Engineer: The target is the 4Fe-4S-binding domain of the Fe-S cluster biogenesis protein NfuA, from Tissierellia incertae sedis.

Target sequence: MEEKILQIIEEIINPKLLEHDGWIEFDKIVDNKLCIKFRGACSGCGANQATLDDIIKPEILNGVEEITDVLIADYVSEELIDLARSILGGKK

Starting minibinder: SSIREQAIAIATEYVEKAKKLDTSKAVQAAVMEMLRKMARLFKKAETDREREIVQRYLRIALRRIANNAKPSMEYLRITLLEIAQ

Analyst: All structures and outcomes here are computed predictions, with no experiment to confirm them.

Engineer: What happens if the binder takes glutamine 28 to valine, methionine 38 to isoleucine and isoleucine 83 to tyrosine?

Analyst: The modelled interaction gets weaker. The binder's Gln28 hydrogen-bonds to the backbone of target Tyr75 and Ser77, which valine's side chain cannot do. That loss may outweigh the gains, with Ile38 resting on target Ile87 and Tyr83 hydrogen-bonding to target Arg85. The starting design stays.

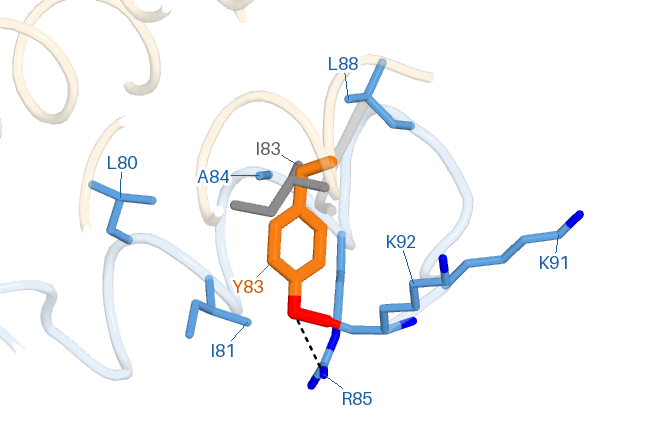
Isoleucine 83 to tyrosine near target Ile81 and Arg85, with the old side chain gray, the new one orange and target residues blue. Throughout, dashed lines are the polar contacts of just the one model drawn; some don't hold up in repeat predictions, and the text doesn't count them.

Engineer: How about alanine 39 to glycine, arginine 59 to alanine and isoleucine 83 to valine?

Analyst: Predicted binding is about the same, so these edits are not kept. Binder positions 39 and 59 now only graze target Ile87 and Leu88, and the hydrogen bond to Leu88's backbone goes. The binder's Val83 trades target Ile81 for Ala84 and Arg85. Either the lost contacts matter little or the new ones compensate.

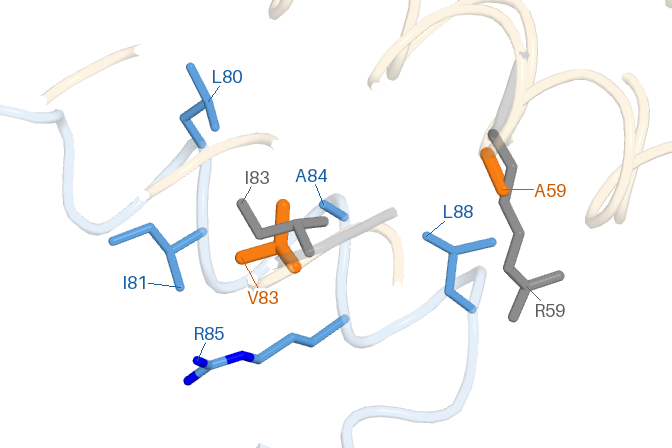
Isoleucine 83 to valine and arginine 59 to alanine, with target Ile81, Ala84, Arg85 and Leu88.

Engineer: And glutamine 28 to leucine with valine 31 to glycine?

Analyst: This is expected to be a weaker binder. Both original residues, in the binder's second helix, lie against target Leu80. Leucine cannot make glutamine's hydrogen bonds, and glycine removes a hydrophobic side chain and tends to loosen helices. Either could hurt, but the complex is too uncertain to show new contacts.

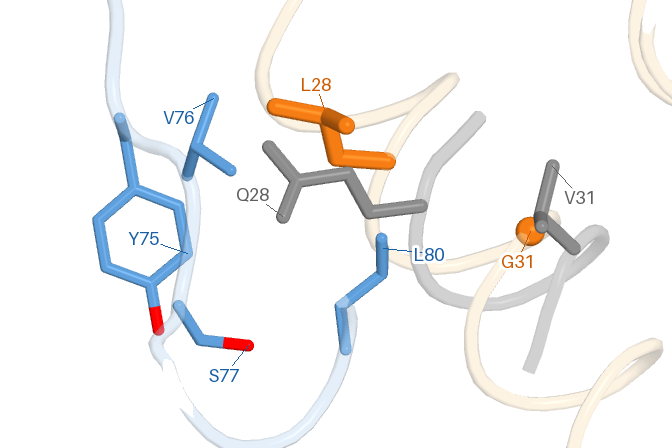
Glutamine 28 to leucine and valine 31 to glycine, with target Tyr75, Val76, Ser77 and Leu80.

Engineer: In the binder's fourth helix, what about glutamate 74 to arginine, leucine 76 to phenylalanine and glutamate 82 to aspartate?

Analyst: The modelled interaction is essentially unchanged, and the starting design stays. Binder position 74 swaps a salt bridge with target Lys33 for one with Asp69, but has a like charge nearby either way. Asp82 pairs with target Arg85 in place of Lys28, and Phe76 keeps leucine's contact with target Val76. These look like even trades.

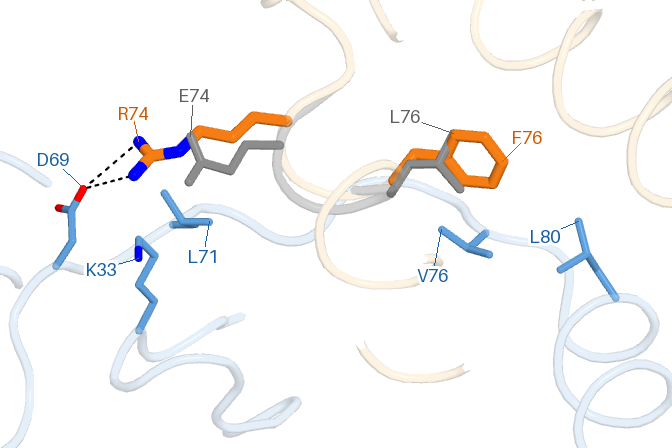
Glutamate 74 to arginine and leucine 76 to phenylalanine, with target Lys33, Asp69, Leu71 and Val76.

Engineer: What do leucine 35 to phenylalanine and alanine 39 to serine do?

Analyst: They make the modelled interaction weaker. The binder's Leu35 sits against Leu80, Leu83 and Ala84 on a target helix, and its Ala39 meets Ile87 farther along. An aromatic ring might crowd that surface, though no reliable placement of the binder emerges to show it.

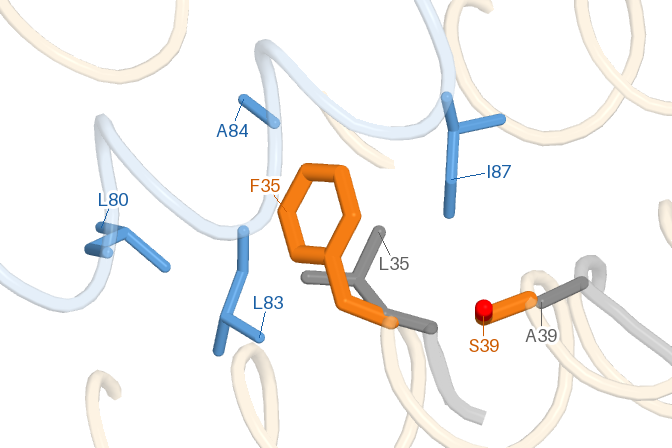
Leucine 35 to phenylalanine and alanine 39 to serine, with target Leu80, Leu83, Ala84 and Ile87.

Engineer: Suppose we take leucine 35 to valine and glutamine 55 to tryptophan.

Analyst: That is expected to be a far weaker binder. Gln55, in the binder's third helix, hydrogen-bonds to the backbone of target Ile87. Bulky tryptophan may not reproduce that, while valine's early branch suits helices poorly. The binding arrangement is uncertain, so both explanations are guesses.

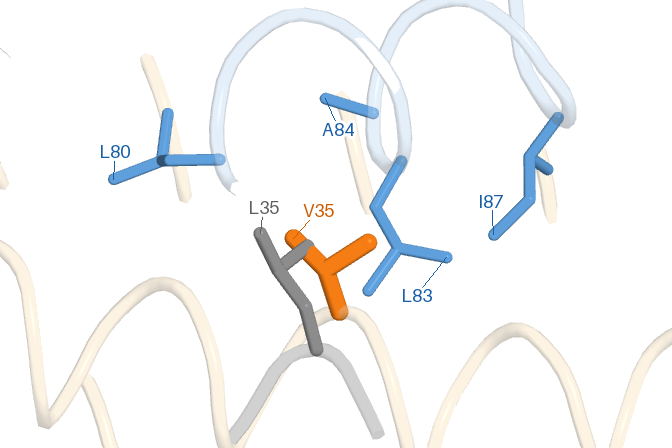
Leucine 35 to valine, with target Leu80, Leu83, Ala84 and Ile87.

Engineer: What if leucine 35 to phenylalanine comes with alanine 39 to leucine?

Analyst: The modelled interaction gets weaker, again without a dependable structure. Both edits add bulk facing the target helix. Phenylalanine at binder position 35 has now fared poorly with different partners, which casts suspicion on it without isolating it.

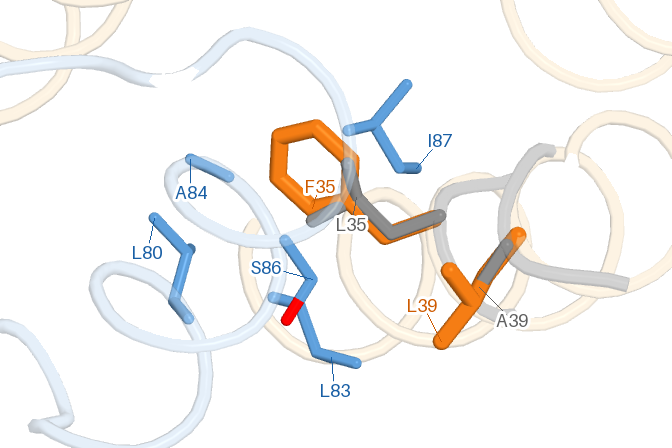
Leucine 35 to phenylalanine and alanine 39 to leucine, with target Leu80, Leu83, Ala84 and Ile87.

Engineer: How do phenylalanine 42 to isoleucine and tyrosine 75 to tryptophan fare?

Analyst: Predicted binding holds about level, and neither is kept. The binder's Tyr75 hydrogen-bonds to target Asp27 and Lys28. Tryptophan loses those bonds but lies against target Val30, Cys35 and Tyr75, so its broad ring may compensate. The binder's Ile42 only brushes target Ile87, which binder Leu35 now also touches.

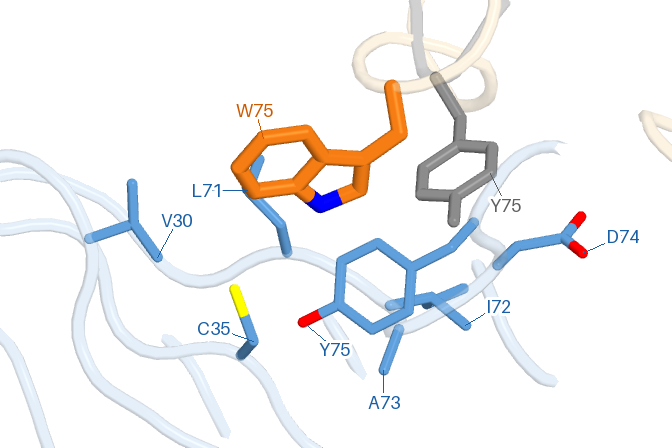
Tyrosine 75 to tryptophan, with target Val30, Cys35 and Tyr75.

Engineer: And threonine 79 to glutamate with glutamate 82 to isoleucine?

Analyst: The modelled interaction hardly moves, so the starting design stays. The binder's new Glu79 keeps contact with target Val76 but leaves Ile81. Its Ile82 loses the salt bridge to target Lys28, suggesting that this bridge is dispensable here.

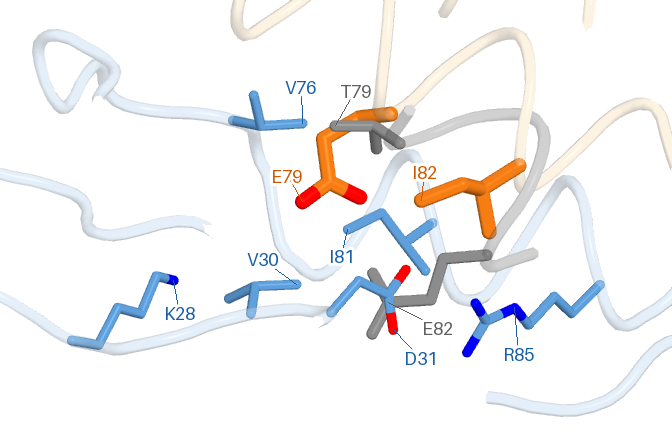
Threonine 79 to glutamate and glutamate 82 to isoleucine, with target Lys28, Val30, Val76 and Ile81.

Engineer: What about arginine 36 to asparagine and arginine 77 to glutamine?

Analyst: This is expected to bind about equally well, and is not kept. Binder position 36 loses its salt bridge with target Glu79, while position 77 no longer puts a positive charge near target Lys33. A lost attraction and a relieved repulsion may cancel, or both may be minor.

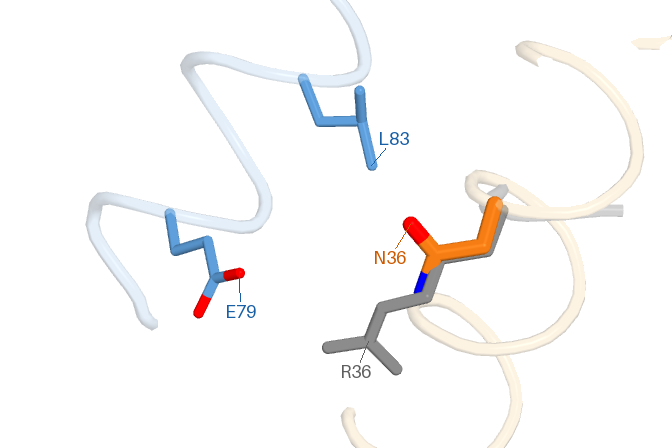
Arginine 36 to asparagine, with target Glu79 and Leu83.

Engineer: What comes of glutamine 55 to arginine and isoleucine 78 to leucine?

Analyst: The modelled interaction gets stronger, making this the best design so far, and both edits carry forward. The binder's Arg55 keeps glutamine's hydrogen bond to the backbone of target Ile87 and its contact with Ile87 and Leu88. Binder Ile78 touches only Val30 on the target's strands, whereas leucine, branching farther from the backbone, also reaches Lys33 and Leu71. That wider fit is a plausible cause, though arginine may contribute.

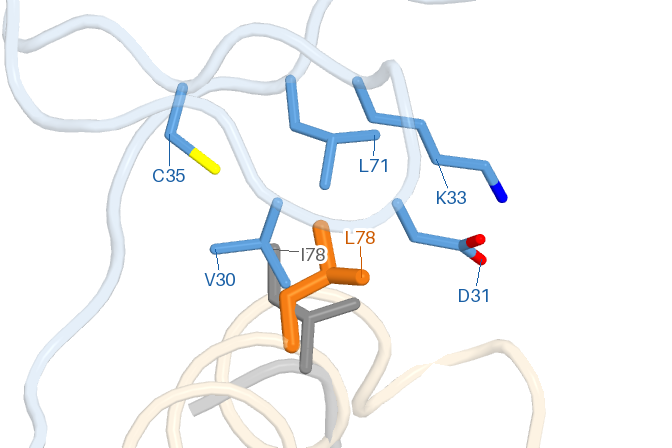
Isoleucine 78 to leucine, with target Val30, Lys33 and Leu71.

Engineer: On that design, what about leucine 35 to methionine and arginine 77 to lysine?

Analyst: It is expected to be a weaker binder than the best design so far. Methionine touches the same target residues as leucine. In the best design so far, binder Arg77 forms a salt bridge with target Asp31, whereas lysine finds no lasting partner. That loss may matter, as may binder Thr79 leaving target Ile81.

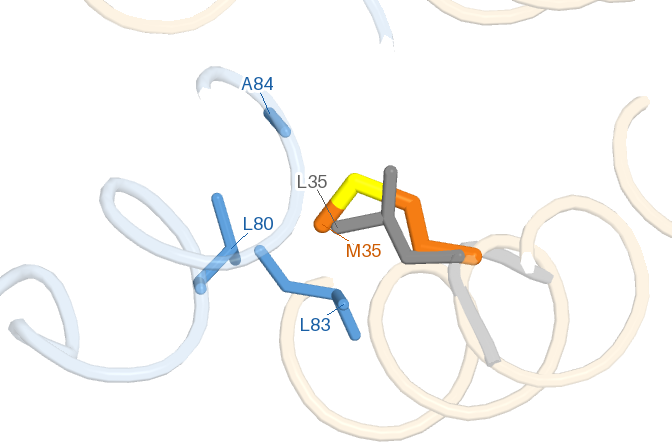
Leucine 35 to methionine, with target Leu80, Leu83 and Ala84.

Engineer: And methionine 38 to phenylalanine, phenylalanine 42 to histidine and leucine 78 to isoleucine?

Analyst: The modelled interaction gets much weaker. Binder position 78 retreats to target Val30 alone, and binder Arg55 loses its backbone hydrogen bond. His42 still meets target Ile87, but is more polar than phenylalanine and may suit it less. Phe38, like methionine, scarcely reaches the target.

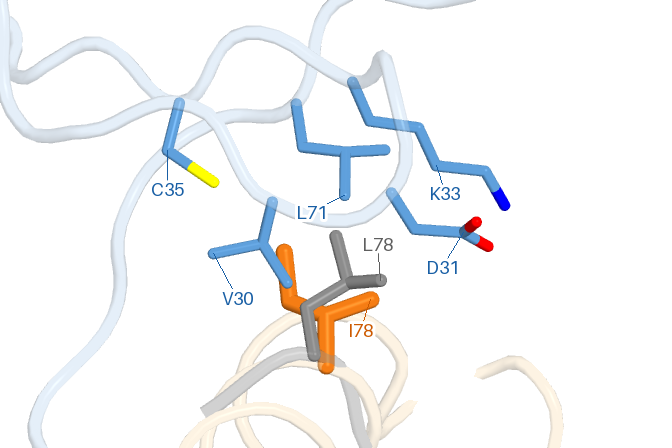
Leucine 78 to isoleucine, with target Val30, Lys33 and Leu71.

Engineer: How about arginine 59 to methionine with leucine 78 to tryptophan?

Analyst: A far weaker binder is expected. Methionine preserves the contact with target Leu88, but tryptophan, despite its size, touches only target Val30. Nearby, binder Thr79 loses a hydrogen bond to target Lys28. Position 78 seems to depend more on shape than bulk, although neither edit is isolated.

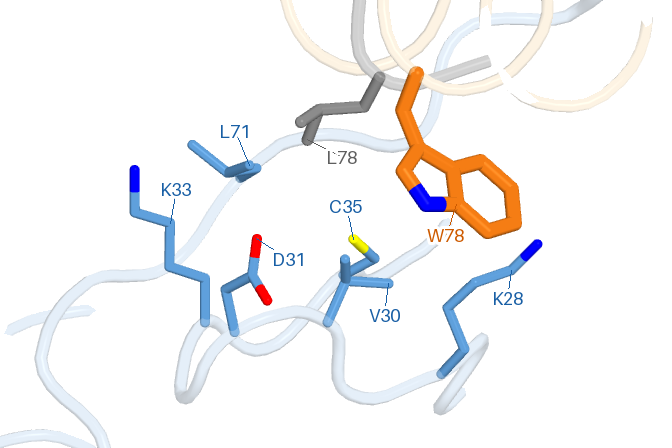
Leucine 78 to tryptophan, with target Lys28, Val30, Lys33 and Leu71.

Engineer: What happens with phenylalanine 42 to arginine and glutamate 82 to lysine?

Analyst: The modelled interaction becomes far weaker. In the best design so far, binder Glu82 bridges to target Lys28 and Arg85, while lysine makes no stable contact. Uncharged isoleucine was tolerated there earlier, so repulsion may matter more than the missing bridges. The binder's Arg42 also puts a charge against hydrophobic target Ile87, and its Arg55 loses the backbone hydrogen bond.

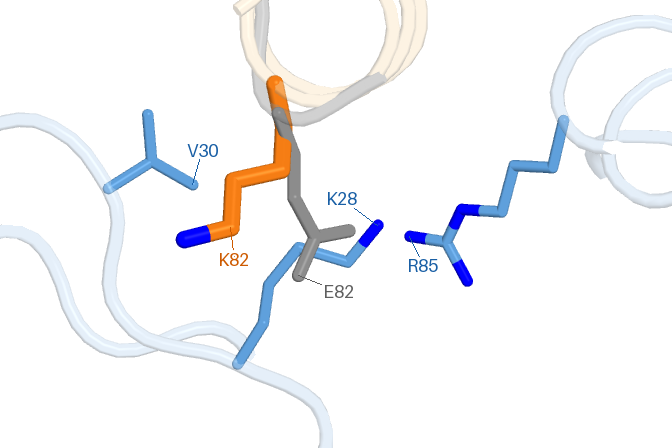
Glutamate 82 to lysine, with target Lys28, Val30 and Arg85.

Engineer: What about leucine 35 to serine, methionine 38 to phenylalanine and tyrosine 57 to glutamate?

Analyst: This is expected to be a stronger binder, and all three edits carry forward into the best design so far. The contacts do not really explain why. The binder's Ser35 keeps only target Leu83, which binder Arg36 now also touches. Phe38 just grazes target Ile87, and position 57 has no lasting target contact before or after. Leucine at 35 is evidently replaceable in this combination.

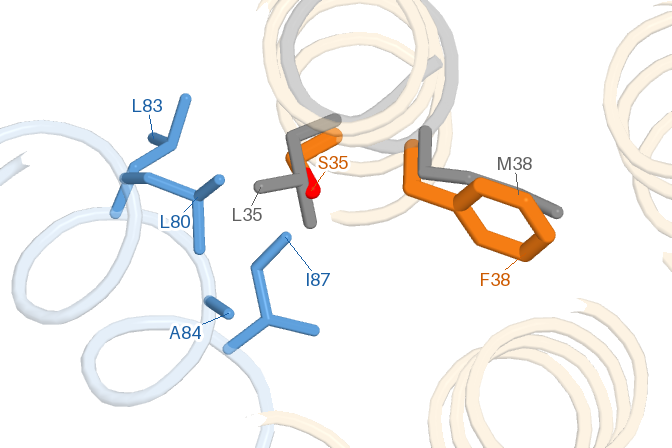
Leucine 35 to serine and methionine 38 to phenylalanine, with target Leu80, Leu83, Ala84 and Ile87.

Engineer: From there, what do methionine 32 to leucine and leucine 62 to phenylalanine do?

Analyst: The modelled interaction gets stronger, and both are kept. The binder's Leu32 retains methionine's contacts with target Glu79 and Leu80. Binder Leu62 hardly reaches target Leu88, whereas phenylalanine settles against Ala84, which position 35 gave up on becoming serine. The ring may fill that vacancy, though the edits share the credit.

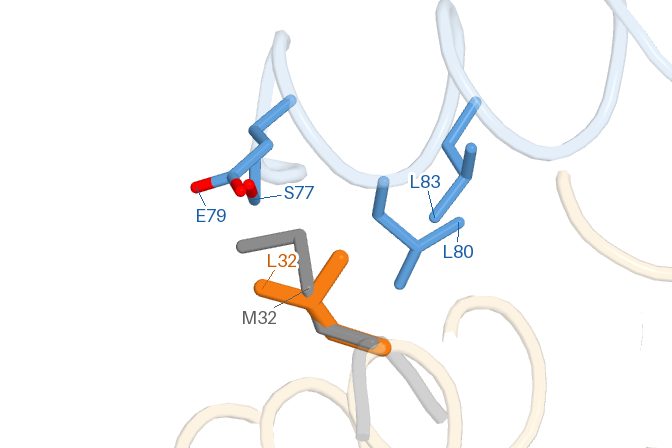
Methionine 32 to leucine, with target Glu79, Leu80 and Leu83.

Engineer: Which design is best overall?

Analyst: That one. It is expected to be a far stronger binder than the start, and its interface is confidently modelled.

Final sequence: SSIREQAIAIATEYVEKAKKLDTSKAVQAAVLEMSRKFARLFKKAETDREREIVRRELRIAFRRIANNAKPSMEYLRLTLLEIAQ

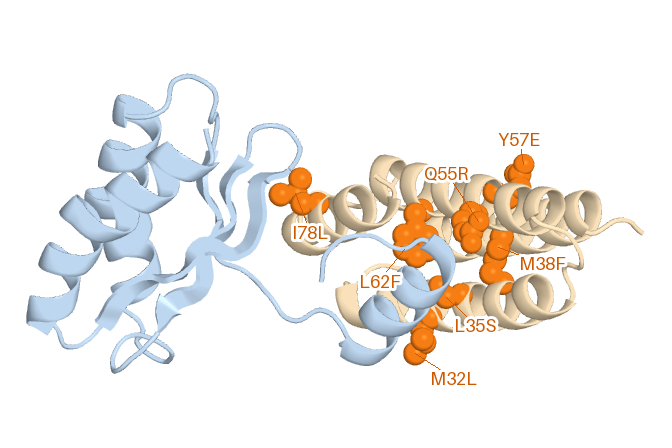
The final complex, with the target pale blue, the binder pale orange and side chains that differ from the start as orange spheres.

Engineer: So what does this target want from a binder?

Analyst: The predictions favor hydrophobic cover along the target helix from Leu80 to Leu88, supplied by binder Val31, Leu32, Phe42, Leu58 and Phe62, with small Ser35 accommodated in this combination. They also favor hydrogen-bond donors that reach the target's backbone, namely binder Gln28 and Arg55.

Against the target's strands, they favor leucine at binder position 78, spanning target Val30, Lys33 and Leu71, and an aromatic ring at binder position 75. Binder Glu82 suits target Lys28 and Arg85, and binder Arg77 suits target Asp31, though several designs lose a salt bridge without a predicted penalty.

The predictions disfavor designs with aliphatic replacements at binder position 28, glycine at 31, phenylalanine, valine or methionine at 35, histidine or arginine at 42, tryptophan at 55 or 78, or lysine at 77 or 82. Those edits all came with others, so each warning is tentative.